Engineer: The target is a DUF4189 domain-containing protein from Alphaproteobacteria, possibly just one domain of it.

Target sequence: MRLPHLPRRAVLASIAVITLAACQTAQSAGNPYKSALPALQKAGGGKTCTSCFLNKYAPATFNKAFAVSKDGAYGGRWGKDLSISAAKRAALDSCRKKPNYNPANPCVIFFENDKLVWKP

Starting nanobody, numbered sequentially along the chain: QVQLVETGGGLVQTGGSLRLSCKASGRTSGIFVMGWFRQAPGKERDFVAKIEWSDGSTTYADSVKGRFTISRDNASNMVYLLMNNLKPEDTAVYYCAAARRLPGGSTNYGAQQYWGQGTQVTVSS

In silico complex, binder last:
Amino acid sequence: MRLPHLPRRAVLASIAVITLAACQTAQSAGNPYKSALPALQKAGGGKTCTSCFLNKYAPATFNKAFAVSKDGAYGGRWGKDLSISAAKRAALDSCRKKPNYNPANPCVIFFENDKLVWKP
Amino acid sequence: QVQLVETGGGLVQTGGSLRLSCKASGRTSGIFVMGWFRQAPGKERDFVAKIEWSDGSTTYADSVKGRFTISRDNASNMVYLLMNNLKPEDTAVYYCAAARRLPGGSTNYGAQQYWGQGTQVTVSS
């Protein structure tokens, strides 16, 4: 069910409390991790980064975050993180520690939980 | 899709106990983990506890270990959080969460998370 597209419409206190904000939730869309692979390539992800994203990050539960740089540095945090902010900081730190990290092309957050947040 | 409904919240004094319940309904096949998060005023939604559906193994945030117990009822898609020795810092809205495997290739399943509406727990001094 895709509709109400009425996040923020508080008056519709429907039992099926699927709310959609301006960035709409997609409850039955395809696999958001696989759908994000073209963006990951554009963001700089190479083969090892893509393997980590699909095989370690995607199956993990929340809270989790994944970071990438244009030079292909990457890092993720998943599992027992207490908050999304802590997961994001850890993902960025892990990304910055990669041997191919270049400060001129900083690590940025690519994914938060099951949502693509990277913009080209 | 998956609907999650929490019950059992309320007001309790420091040192007291509450038990939260969560019922999953809808497309519940493929759920592989259920658990609890909480959000205090002005804070992010933080992990509390989870239970794996296949083997019943549990994981807890350090701040609740030894005080909270997560359990499940296999037959009813129910998950429970027994909260003992409650403290004012446990005051929060408690959200049930479930993760469901996305359809896809045999080795590359992603996790999609579902949330309940939350139930308020208030621990007074």

Analyst: All structures and binding changes here are computed, not measured, with each outcome reflecting how a model rates that variant's predicted interface.

Engineer: The first mutant is F32M/Q112K. In the binder, F32 in CDR1 rests against target T61, and Q112 in CDR3 only grazes target D114. What happens?

Analyst: It ranks higher than the start and becomes the baseline. M32 keeps the T61 contact, while K112 forms a salt bridge with D114. Binder A99 also comes to lie against target T61 and F62, and binder Y109 against target P59. The charge pairing is a plausible contributor, but the substitutions arrive together, so neither can be given the credit.

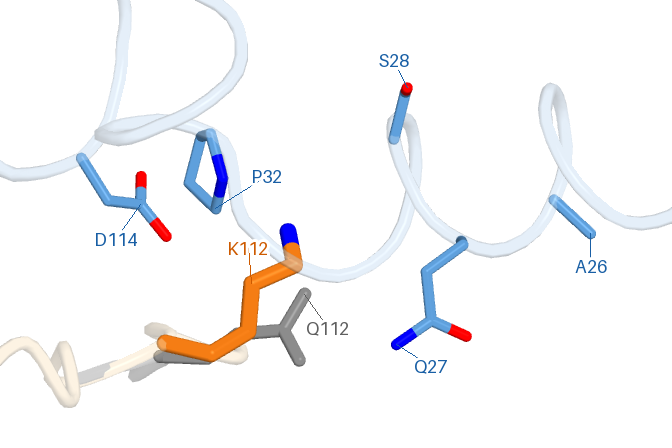
Q112K is shown with target A26, Q27, S28, P32 and D114, with the old side chain gray, the new one orange and target residues blue. Throughout, dashed lines are the polar contacts of just the one model drawn; the text goes by what most predictions agree on, which may be fewer bonds.

Engineer: What about M32R, replacing the methionine that sits against target T61?

Analyst: The modelled interaction gets much weaker, so M32 stays. The arginine still touches T61 and adds a hydrogen bond to the backbone of target P59, but the binder settles differently. Binder T59 gains contact with target K80, while binder F47 leaves target D81, binder Y109 leaves target P59, and the K112 salt bridge breaks. Accommodating a long, charged side chain here seems to cost more than the hydrogen bond returns.

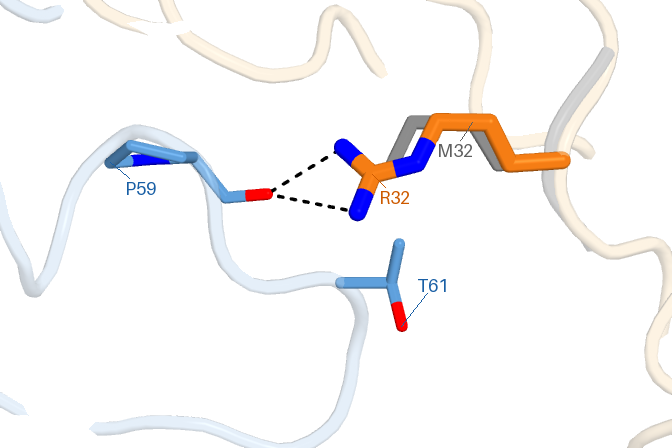
M32R is shown with target P59 and T61, with the old binder overlaid on the new pose.

Engineer: Binder K112 pairs with target D114. How does K112F do?

Analyst: It ranks far lower, and the lysine is kept. The model cannot place this binder with confidence, so there are no reliable new contacts to describe. Phenylalanine cannot pair with a carboxylate, and a bulky nonpolar ring may suit this spot less well than either lysine or the original glutamine.

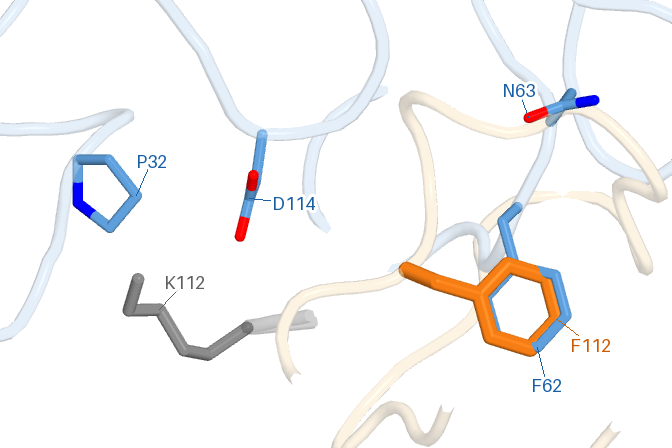
K112F is overlaid on the earlier design's pose, with target P32, F62, N63 and D114.

Engineer: Next is L102S in CDR3, where the leucine leans on target N31.

Analyst: This one ranks lower, and L102 remains. Serine only skims target G30 and N31, although neighbouring binder P103 picks up contact with G30. The short polar side chain probably covers too little of this target loop to replace leucine.

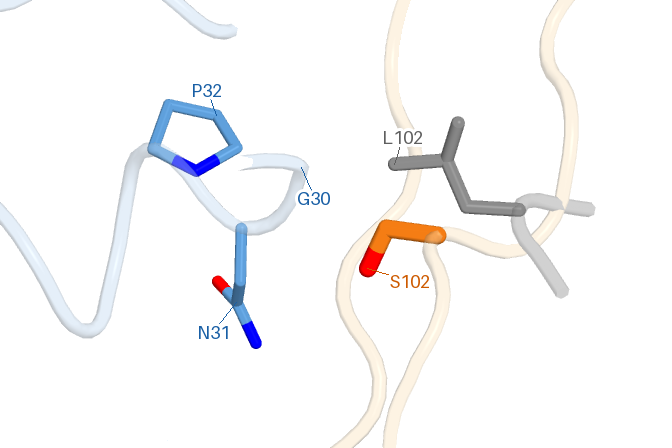
L102S is shown with target G30, N31 and P32.

Engineer: And G35S? That glycine, at the end of CDR1, is just within reach of target F62.

Analyst: The result is a much weaker modelled interaction, so the baseline keeps G35. Serine finds no consistent partner on the target. Binder L102 gains contact with target Y33, but binder V33 and A97 both lose target F62, and binder M32 loses target T61. I infer that having no side chain here leaves room for the surrounding residues to close around F62.

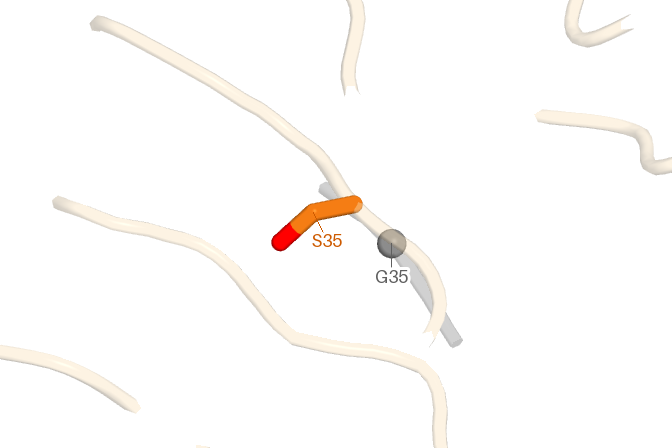
G35S is shown with no target residue near enough to be drawn.

Engineer: Binder A97, at the base of CDR3, also contacts target F62. What does A97V do?

Analyst: The ranking is essentially unchanged, and the alanine stays. Valine still meets F62, but the binder repositions. Binder F47 trades target D81 for F62 and L82, and binder K50 hydrogen-bonds to the F62 backbone. Meanwhile, binder E44 loses its hydrogen bond to target S85, and binder Y109 loses target P59. The extra bulk appears to be absorbed through gains and losses that cancel.

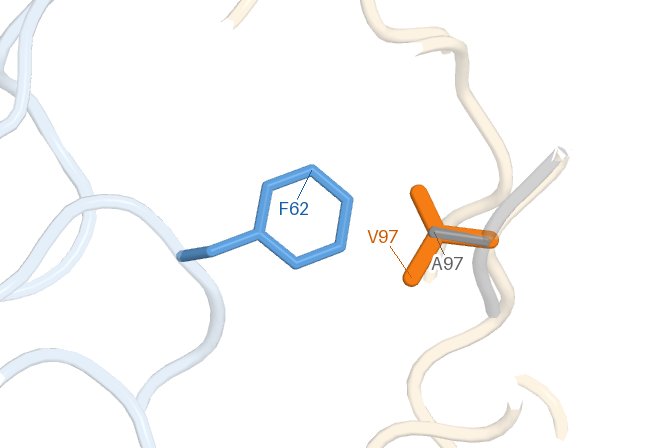
A97V is shown with target F62, with the old binder overlaid on the new pose.

Engineer: Back at the binder leucine touching target N31, what about L102P?

Analyst: That mutant falls far below the baseline and is set aside. Proline makes only a glancing contact with target P59, and the binder moves. Binder E44, F47 and Y109 lose their links to target S85, D81 and P59, respectively. Like serine, proline gives up leucine's reach, and its constrained backbone may also bend CDR3, which could explain the larger drop.

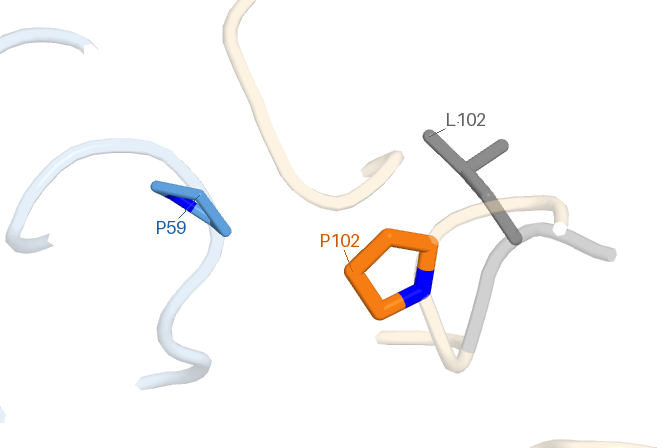
L102P is shown with target P59, with the old binder overlaid on the new pose.

Engineer: Now A99V in CDR3. The alanine lies against target T61 and F62.

Analyst: The modelled interaction weakens sharply, so it is not carried forward. Valine touches the same residues, but binder M32 loses target T61, binder F47 loses target D81, and binder Q113 loses a hydrogen bond to target N113. A side chain that branches right beside the backbone may be an awkward shape here, disturbing other contacts while keeping its own.

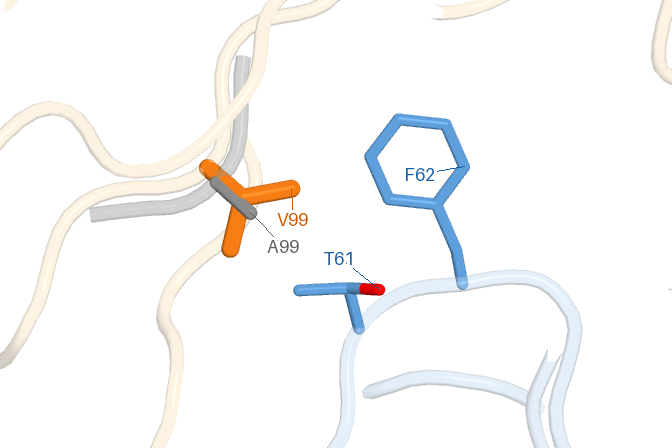
A99V is shown with target T61 and F62.

Engineer: Binder G110 in CDR3 lightly brushes target Y33, A58 and P59. How does G110Y fare?

Analyst: The modelled interaction gets stronger, making this the new baseline. Tyrosine lies across target N31, P32, Y33 and A58, and the backbone of binder G104 gains a hydrogen bond to target K34. The broad ring probably covers surface that glycine leaves open. That apparently outweighs losing binder L102's contact with N31, binder Y109's contact with P59, and even the K112 salt bridge.

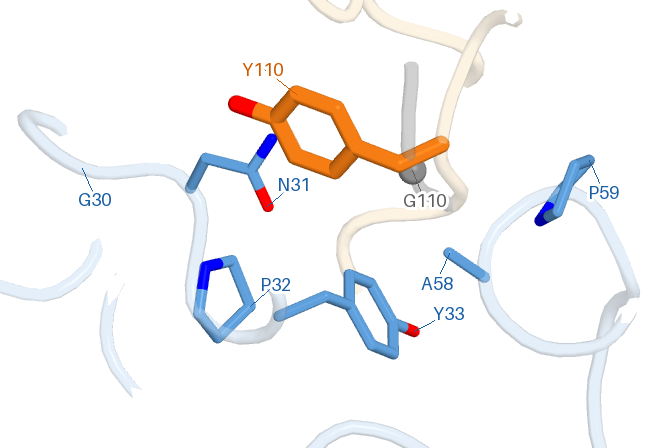
G110Y is shown with target G30, N31, P32, Y33, A58 and P59.

Engineer: With that tyrosine spanning target N31, P32, Y33 and A58, what does Y110T give?

Analyst: It ranks much lower, and Y110 is retained. Threonine just grazes target P59, and binder G104's hydrogen bond to target K34 disappears. It is likely too short to cover the patch.

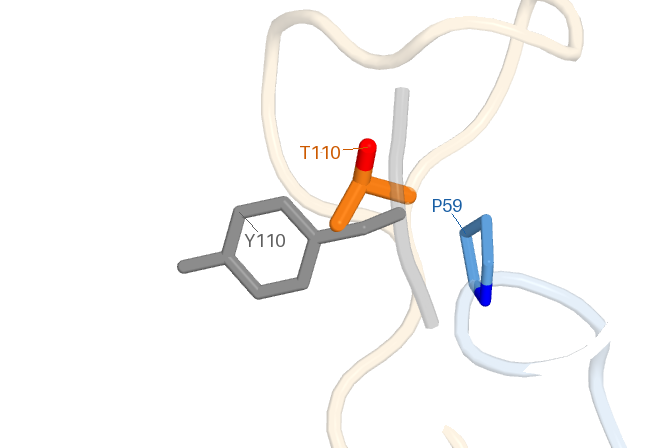
Y110T is shown with target P59, with the old binder overlaid on the new pose.

Engineer: And Y110H, putting a different ring against that same target patch?

Analyst: Here too the modelled interaction is far weaker, leaving tyrosine in place. Histidine reaches target N31, Y33 and A58 but misses P32, and the G104 hydrogen bond is again lost. A smaller, more polar ring seems insufficient, although the modest change in contacts does not fully explain so large a drop.

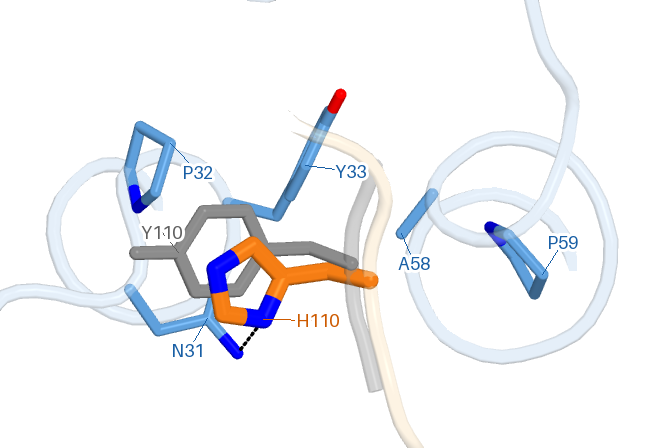
Y110H is shown with target N31, P32, Y33, A58 and P59, with the old binder overlaid on the new pose.

Engineer: How about M32Q, at the binder methionine beside target T61?

Analyst: It ranks about level with the baseline, which keeps M32. Glutamine makes the same T61 contact. Taken with the arginine result, this suggests the position accepts a neutral side chain of about methionine's size, polar or not, more readily than a longer, positively charged one.

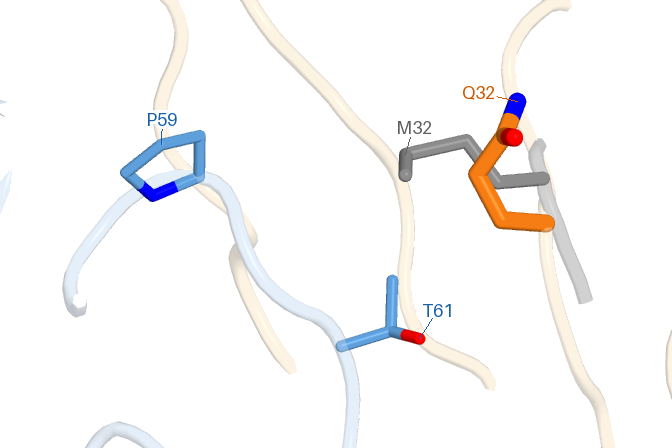
M32Q is shown with target P59 and T61.

Engineer: Binder Q113 in CDR3 touches target F62, N113 and D114, and its backbone hydrogen-bonds to D114. What happens with Q113W?

Analyst: The ranking drops steeply, so the glutamine stays. Tryptophan sits against target T61 and F62 and gives up N113 and D114. Binder V33, A97 and A99 all lose F62. The large ring probably competes with the residues that otherwise cradle that phenylalanine.

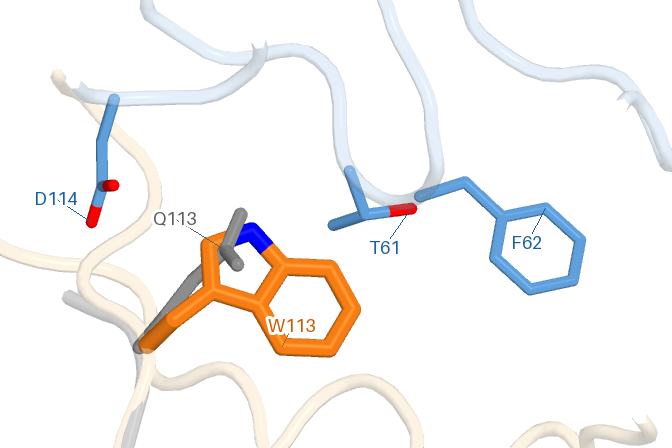
Q113W is shown with target T61, F62 and D114, with the old binder overlaid on the new pose.

Engineer: Then G104N in CDR3, where the glycine's backbone hydrogen-bonds to target K34?

Analyst: There is no real change in the modelled interaction, and G104 is kept. Asparagine hydrogen-bonds to target N31 instead, which looks like an even exchange of polar contacts.

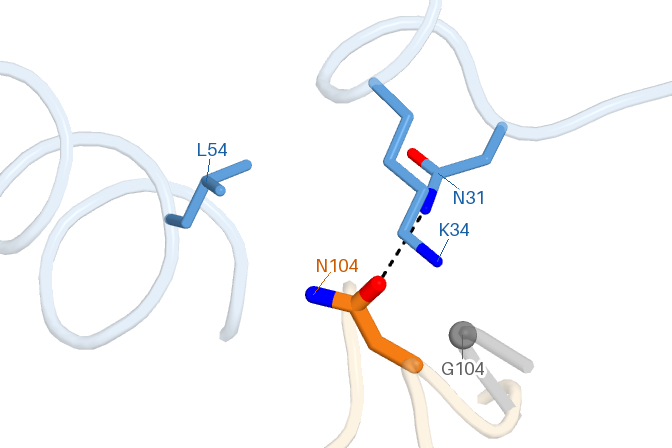
G104N is shown with target N31, K34 and L54.

Engineer: What about A99N, at the binder alanine against target T61 and F62?

Analyst: It ranks higher and takes over as the baseline. Asparagine keeps both contacts and adds a hydrogen bond to the F62 backbone, though binder G104 loses target K34 and binder Q113 loses target N113. Unlike valine, asparagine branches farther from the backbone and carries an amide, so it plausibly fits the space while satisfying a polar group on the target.

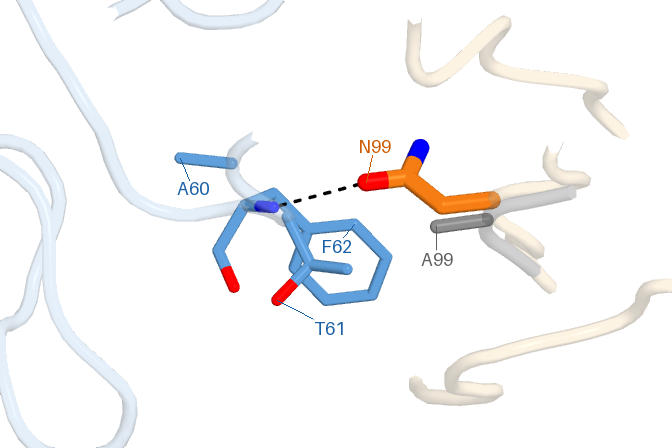
A99N is shown with target A60, T61 and F62.

Engineer: Which design comes out best overall?

Analyst: The one carrying F32M/A99N/G110Y/Q112K. It ranks far above the start, and its interface is predicted with confidence.

Final nanobody: QVQLVETGGGLVQTGGSLRLSCKASGRTSGIMVMGWFRQAPGKERDFVAKIEWSDGSTTYADSVKGRFTISRDNASNMVYLLMNNLKPEDTAVYYCAANRRLPGGSTNYYAKQYWGQGTQVTVSS

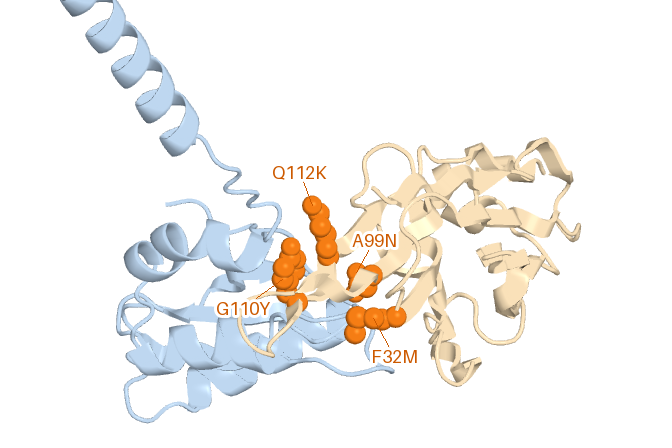
The whole final complex is shown with the target pale blue, the binder pale orange and the side chains that differ from the start as orange spheres.

Engineer: So what does this target want from a binder?

Analyst: The predictions favor a close fit around target T61 and F62. Binder V33, F37, F47, A97, N99 and Q113 surround F62, with N99 also bonding to its backbone. Glycine is preferred to serine at binder position 35, position 97 accepts alanine or valine, and position 32 takes methionine or glutamine against T61.

They also favor tyrosine at binder position 110, covering target N31, P32, Y33 and A58, beside the backbone hydrogen bonds from binder A111 to Y33 and A58. CDR2 engages target K80 through binder K50, E52, D55 and T59, including a D55 salt bridge, though those positions are not varied here. Lysine is preferred to phenylalanine at binder position 112, but its salt bridge is absent from the final model.

On the binder, the predictions argue against arginine at 32, valine at 99, serine or proline at 102, threonine or histidine at 110, and tryptophan at 113. Above all, they favor added contacts that leave the fit around target F62 intact.